# Shaping a nanobody against an Enterococcus DUF7448 protein

The target is a DUF7448 domain-containing protein from Enterococcus, and this sequence may be a single domain of it.

Target: MWKDYVSLKELKKDLIFKKIVEWSESELILEDGTKLEVVCSEYDCCAYAGGEFKNVKLDAVITDIKIFDKGKRGYNGDGHTSYAEVVVYHNRNEIAKAKCTANDGNGGYYYSVCALKVKDKLCVVTDA

The binder is a 112-residue nanobody, numbered sequentially rather than by an antibody scheme.

Starting design: EVQLVESGGGLVQAGGSLRLSCVASGISIRSQLMAWYRQPPGNERDWVATILAKRKDYADSVKGRFTVSRDNAKNTLYLQMNSLEPEDTATYYCWDNNDDIWGQGTLVTVSS

Computed backbone of the complex, before any changes:
């Protein structure tokens, strides 16, 4: 289980210098068929994690990916939600962004993990 | 720049307790897969414990005696070590999986 989690640097090796040719809310598809997915890699009970890509620039070549922490918010009884953004770059220009969340479910008793997935590799984006 | 700094090591009698700290800078540990490893004198580095979200896993040799935790406000990872044995003598390292960064280590010596 822990062996599937890799660093962002390791995950990027399968993505760098490839064009984005298709996309959906949960994934980018690259010119060689490689998929970059945003997934709920772990959860318990009623907790859930995930993310949504929007406004993806097709035919743009990936040169970098960064993950930005956007904090954690919550209420008594409703649990907490962690927020993050995954930003895909061509040089210094944003070519894709996914807004990602993870929550810890009712009462904050549970957990979830939002991760990037490429093939059999995972990289944590955010968790709760 | 991401940096991890361990502290809290020292000399302790068998059966004693220590709490190790790993202070992170340049990242928030809240959303990181973090781990403790140890390197006994003259041996390879061994996995001790891992934390991700509320999930914690331990090596069989430390289950029930060690607890990994974190304090997000202090950006600090902890390893509470109870019922220490001479075999626990090692340099303890914290590790950030996402950035593949190690701390410098803190030495724990458990005497008979």

The target's site includes an aromatic stretch at its N-terminus (Trp2, Tyr5), a loop leading into Tyr111, and strands carrying Val113, Val124, Thr126 and the acidic Glu42, Asp69 and Asp127. Every structure and outcome here is computed, with nothing measured in a laboratory. Each trial alters the baseline, the best design so far, and all replacements are in the binder.

## Trial 1

Do Ser31 to Gln, Lys54 to Asn and Asp57 to Tyr reduce predicted affinity? Yes, it seems to drop sharply.

In the baseline, Ser31 in CDR1 hydrogen-bonds to the target's Thr126. In CDR2, Lys54 pairs with the target's Asp104 and Asp57 hydrogen-bonds to its Trp2. Asn lacks lysine's charge and reach, which may matter, but the variant has no reliable pose and the replacements cannot be judged separately.

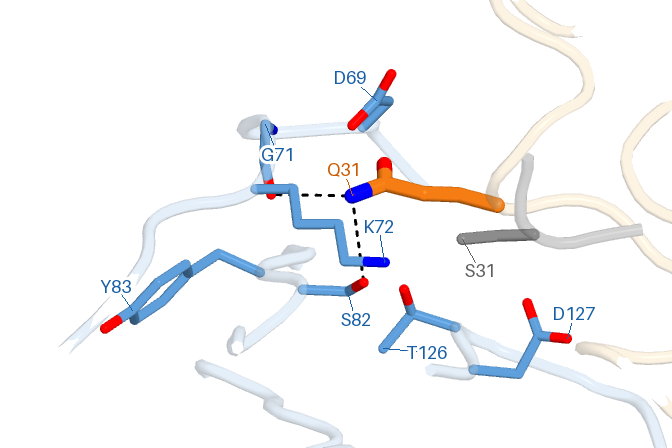
Ser31 to Gln near the target's Thr126 and Asp127, with the old side chain gray, the new one orange and target residues blue. Dashes in these pictures mark polar contacts in a single prediction; the description keeps to bonds found in a majority of the models.

## Trial 2

Is the variant with Leu52 to Phe, Asp99 to Glu and Asp100 to Glu predicted to bind worse than the baseline? Yes, much worse.

Leu52 in CDR2 nestles against the target's Trp2, Tyr5, Val113 and Val124. The bulkier Phe trades Trp2 for Glu42, and the binder's Arg70 loses its salt bridge to Asp127. In CDR3, Glu99 finds no lasting partner, while Glu100 hydrogen-bonds to the target's Ser7 but approaches its Glu10. Crowding and charge repulsion are both plausible causes.

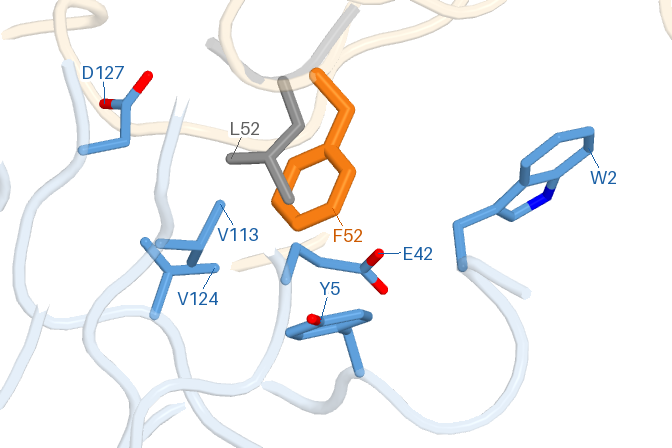
Leu52 to Phe among the target's Trp2, Tyr5, Val113 and Val124.

## Trial 3

Do Leu33 to Phe, Lys54 to Arg and Asp57 to Gly make a stronger predicted binder? No, a far weaker one.

Leu33 in CDR1 rests on the target's Trp2 and Tyr5, where a ring may fit poorly. Arg keeps the charge at 54 but changes its shape, and Gly removes the side chain that meets Trp2. No dependable pose emerges to distinguish these effects.

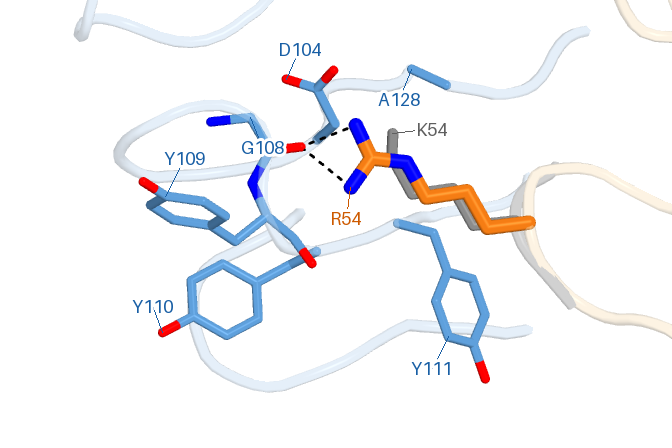
Lys54 to Arg beside the target's Asp104, Gly108, Tyr110 and Tyr111.

## Trial 4

Does Asn97 to Gly strengthen the binder's modelled hold on the target? Yes, it does.

Asn97 in CDR3 uses its side chain to hydrogen-bond to the backbone of the target's Tyr5. Gly instead bonds backbone to backbone with the target's Ser7, suggesting that the loop settles better without Asn. The gain comes although the binder's Ala53 and Arg70 lose their polar links to Asp127. Gly97 enters the baseline.

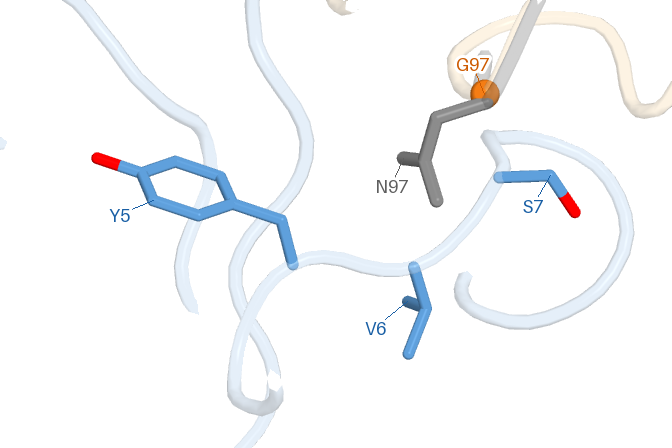
Asn97 to Gly alongside the target's Tyr5, Val6 and Ser7.

## Trial 5

What do Arg30 to Asn, Ala53 to Leu and Arg55 to Lys do to predicted affinity? They lower it greatly.

The baseline's Arg30 in CDR1 and Arg55 in CDR2 form salt bridges with the target's Asp69 and Glu42, respectively, while Ala53 lies against its Tyr111 and Asp127. Asn cannot supply a charge and Leu needs more room, but without a credible pose these remain guesses.

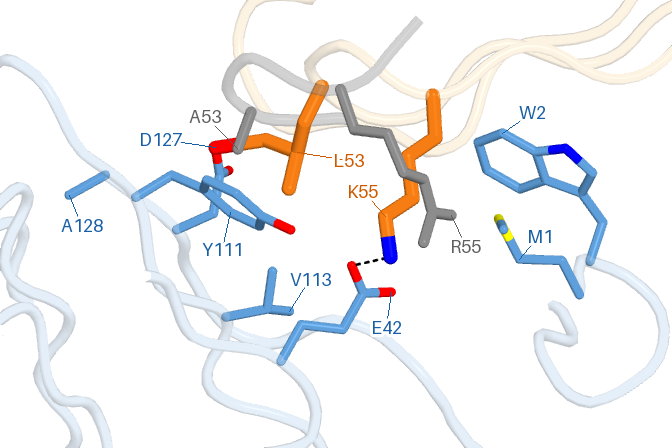
Arg55 to Lys and Ala53 to Leu near the target's Glu42, Tyr111 and Asp127.

## Trial 6

Do Leu33 to Tyr, Gly97 to Ser and Asp99 to Phe reduce affinity in the prediction? Yes, it appears to fall steeply.

Tyr33 contacts the target's Tyr5 just as Leu does, and Phe99 gains no stable contact. Ser97 exchanges the backbone bond with the target's Ser7 for an Asn-like bond to the Tyr5 backbone, perhaps undoing the earlier gain. The binder's Trp47 also leaves Trp2, and its Lys54 leaves Tyr111.

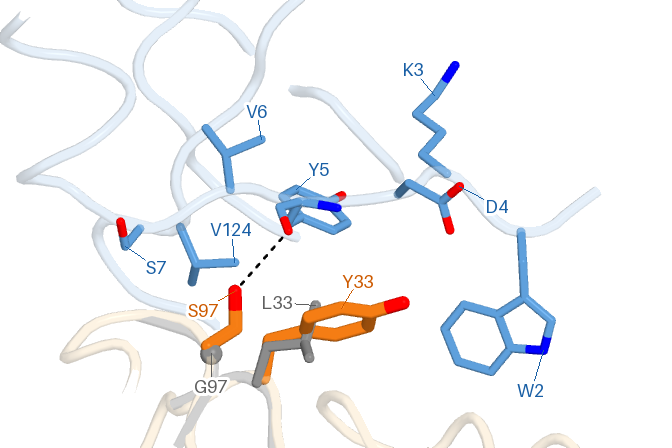
Leu33 to Tyr and Gly97 to Ser by the target's Trp2, Tyr5 and Ser7.

## Trial 7

Is the Ser31 to Asn variant expected to bind worse than the baseline? No, they are comparable.

Both side chains are small and polar, and both residues hydrogen-bond to the target's Thr126 and the backbone of its Asp127. Either seems to serve, and the baseline keeps Ser.

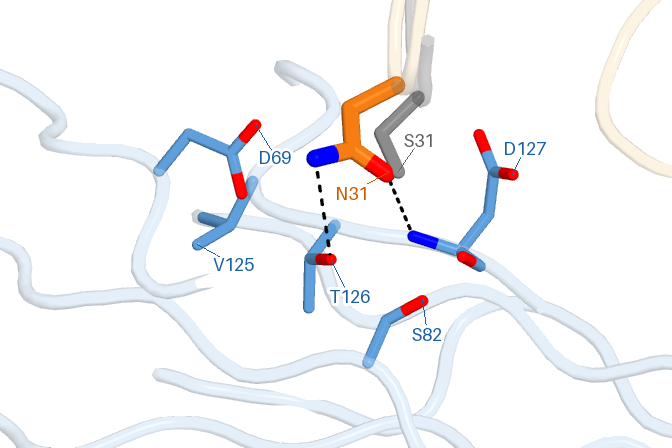
Ser31 to Asn next to the target's Thr126 and Asp127.

## Trial 8

Is the variant with Leu33 to Glu, Arg55 to Ser and Asn98 to Gly a stronger binder in the model? No, it is much weaker.

It has no trustworthy pose, and each replacement could hurt. Glu puts a charge where Leu meets the target's Tyr5, and Ser cannot form a salt bridge with its Glu42. Gly drops the CDR3 side chain that hydrogen-bonds to the backbone of the target's Val124.

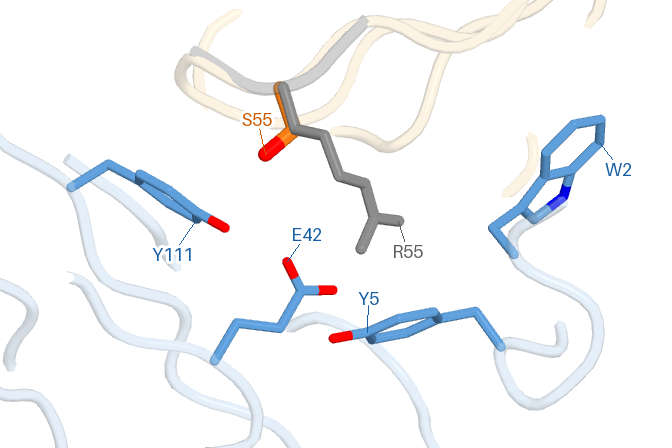
Arg55 to Ser, laid onto the earlier design's pose, near the target's Glu42 and Tyr111.

## Trial 9

Do Ser31 to His, Lys54 to Val and Arg55 to Lys strengthen predicted binding? No, it weakens considerably.

Lys55 preserves the salt bridge with the target's Glu42. Val54 still touches its Tyr111 but cannot make lysine's hydrogen bonds to the Gly108 and Tyr110 backbone. His31 swaps the bond to Thr126 for one to Asp127, and the binder's Arg30 parts from Asp69. These lost polar links may together account for the decline.

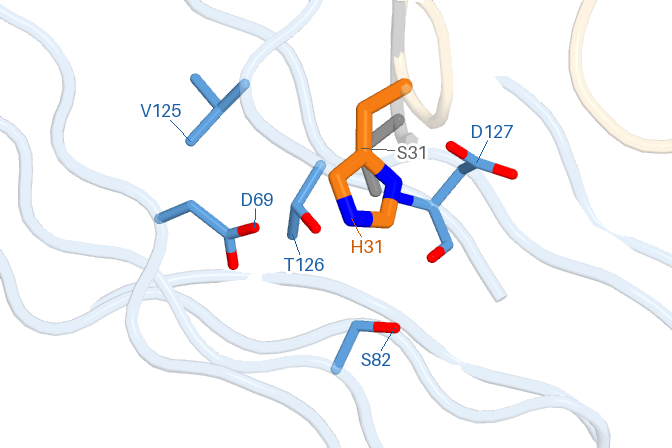
Ser31 to His beside the target's Asp69, Thr126 and Asp127.

## Trial 10

What do Arg30 to Ile, Arg55 to Pro and Asn98 to Asp do to computed affinity? They lower it substantially.

Removing both arginines and adding an acid makes the binder more negative, probably a poor match for the target's Asp69 and Glu42. Asp also lacks the amide that Asn98 offers the target's Val124 backbone. The variant cannot be placed with confidence, so blame stays unassigned.

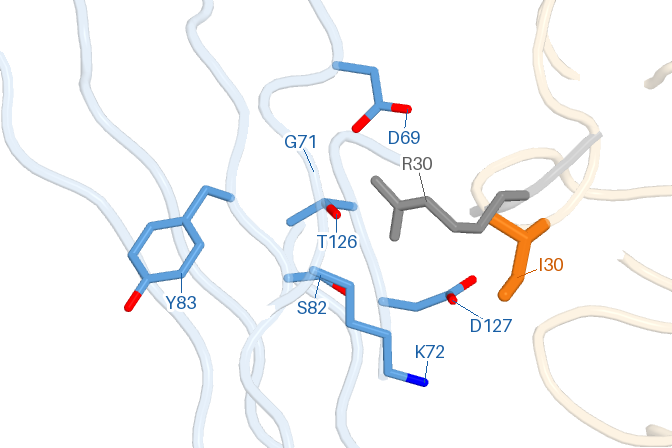
Arg30 to Ile, laid onto the earlier design's pose, near the target's Asp69, Gly71 and Lys72.

## Trial 11

Do Ser31 to Asn, Leu33 to Ile and Gly97 to Ile reduce predicted affinity? No, it seems to increase.

Asn31 preserves serine's contacts. Ile33 keeps the target's Tyr5 and adds its Val124, while Ile97 packs against its Trp2 and Val6 in place of the backbone bond to Ser7. Since Asn31 alone is neutral, added hydrophobic packing is the likely explanation, though neither isoleucine is tested alone. All three join the baseline.

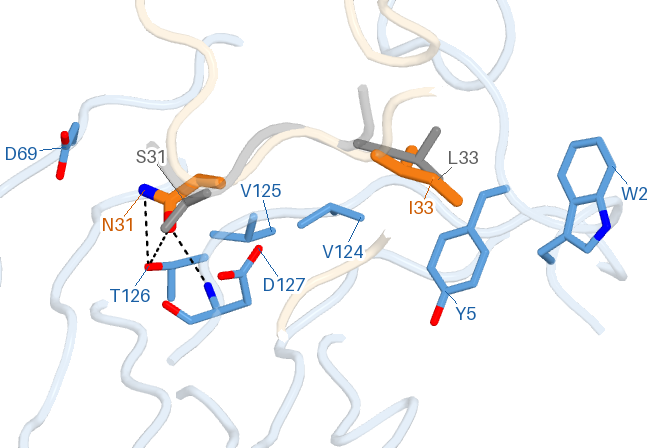
Ser31 to Asn and Leu33 to Ile near the target's Tyr5, Val124 and Thr126.

## Trial 12

Is the variant with Ala53 to Leu, Arg55 to Thr and Ile97 to Tyr a worse predicted binder? Yes, far worse.

No convincing pose is found. Leu may crowd the target's Tyr111 and Asp127, Thr gives up the charge facing its Glu42, and Tyr may be too large for the space by its Trp2 and Val6.

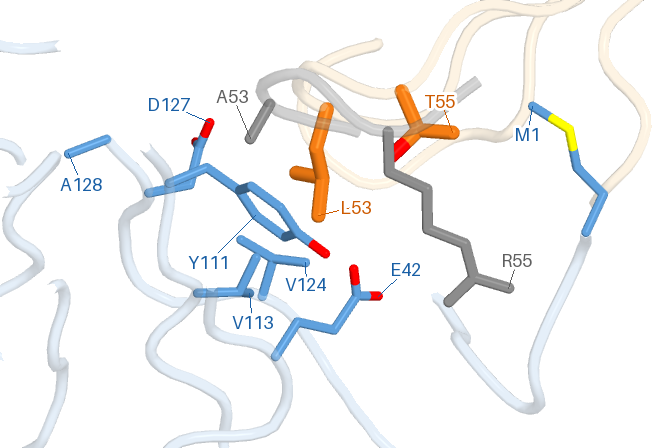
Ala53 to Leu and Arg55 to Thr near the target's Glu42, Tyr111 and Asp127.

## Trial 13

Do Arg30 to Gln, Ile33 to Leu and Ala53 to Asn give a stronger modelled binder? No, a markedly weaker one.

Gln30 loses the salt bridge to the target's Asp69, and Leu33 exchanges its Val124 for Trp2. Asn53 gains hydrogen bonds to the target's Asp127 and Ala128 backbone, but the binder's Asn31 loses its own to Thr126 and Asp127. The new bonds apparently do not repay the loosening of CDR1.

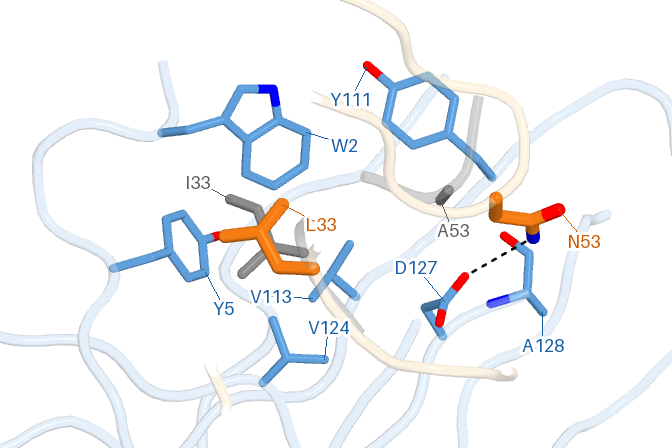
Ala53 to Asn and Ile33 to Leu near the target's Tyr5, Val124 and Asp127.

## Trial 14

Does Asp57 to Arg strengthen the predicted hold on the target? No, it stays roughly where it is.

Both residues lie against the target's Trp2, so the sign of the charge seems to matter little. Nearby contacts shuffle: the binder's Ile33 and Leu52 gain Trp2, Trp47 moves from Trp2 to Met1, Leu52 leaves Val124 and Ala53 leaves Tyr111. The baseline keeps Asp.

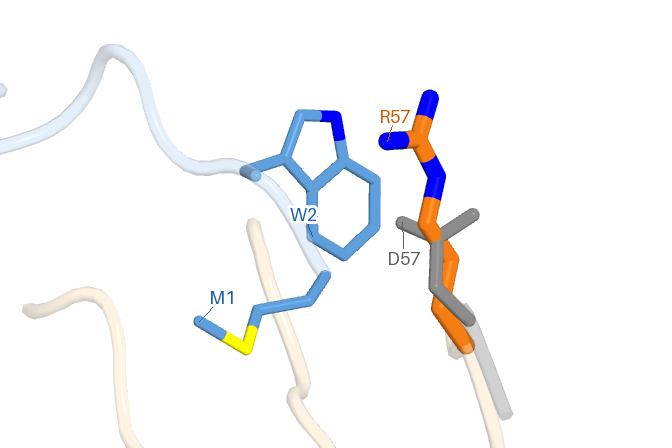
Asp57 to Arg by the target's Met1 and Trp2.

## Trial 15

What does Ile97 to Phe do to expected affinity? It lowers it drastically.

This single replacement leaves no reliable pose. Ile fits against the target's Trp2 and Val6, and Gly is also accommodated, so the rigid ring is probably too bulky. Being hydrophobic is not enough here.

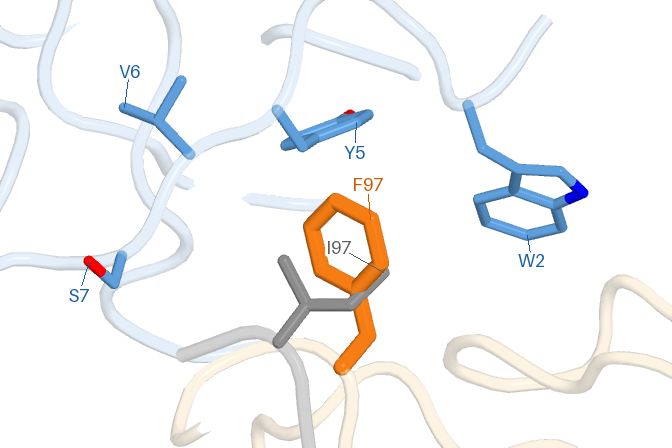
Ile97 to Phe near the target's Trp2, Tyr5, Val6 and Ser7.

## Trial 16

Do Gln32 to His, Lys56 to Ile and Asp57 to Arg reduce predicted affinity? No, it appears to rise.

His32 in CDR1, like Gln, only grazes the target's Asp127. Ile56 in CDR2 brushes its Trp2, where Lys has no lasting contact. Arg57 stays on Trp2, with much the same shuffle it causes alone to no benefit. The contacts therefore do not explain the gain. All three replacements are kept.

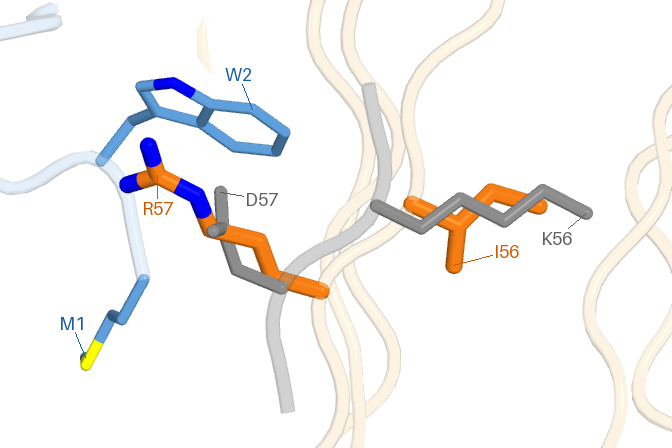
Asp57 to Arg and Lys56 to Ile by the target's Met1 and Trp2.

## What the target asks of a binder

The best design comes from trial 16 and is predicted to bind far better than the start. It carries Asn31, His32, Ile33, Ile56, Arg57 and Ile97.

Final design: EVQLVESGGGLVQAGGSLRLSCVASGISIRNHIMAWYRQPPGNERDWVATILAKRIRYADSVKGRFTVSRDNAKNTLYLQMNSLEPEDTATYYCWDINDDIWGQGTLVTVSS

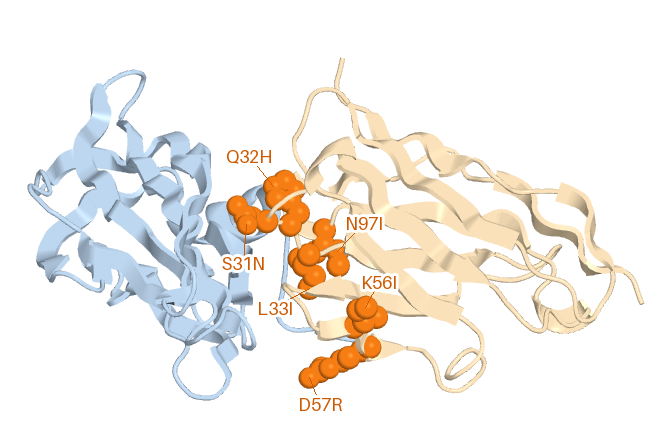
The final complex, with the target pale blue, the binder pale orange and side chains that differ from the start as orange spheres.

The predictions favor aliphatic side chains at binder positions 33, 52 and 97, covering the target's Trp2, Tyr5, Val6, Val113 and Val124. Around them, they favor keeping Arg30 for the target's Asp69, Lys54 for its Asp104 and neighboring loop backbone, and Arg55 for its Trp2 and Tyr111. Ser or Asn at binder position 31 serves Thr126, a small Ala53 lies against Asp127, and Asn98 ties CDR3 to the backbone of the target's Leu8 and Val124. Position 57 accepts Asp or Arg.

The clearest thing to avoid is Phe at 97. Aromatic rings at 33 or 52, larger residues at 53, and replacements at 30, 54, 55 or 98 also accompany large predicted losses, but always alongside other changes, so those cautions are less certain.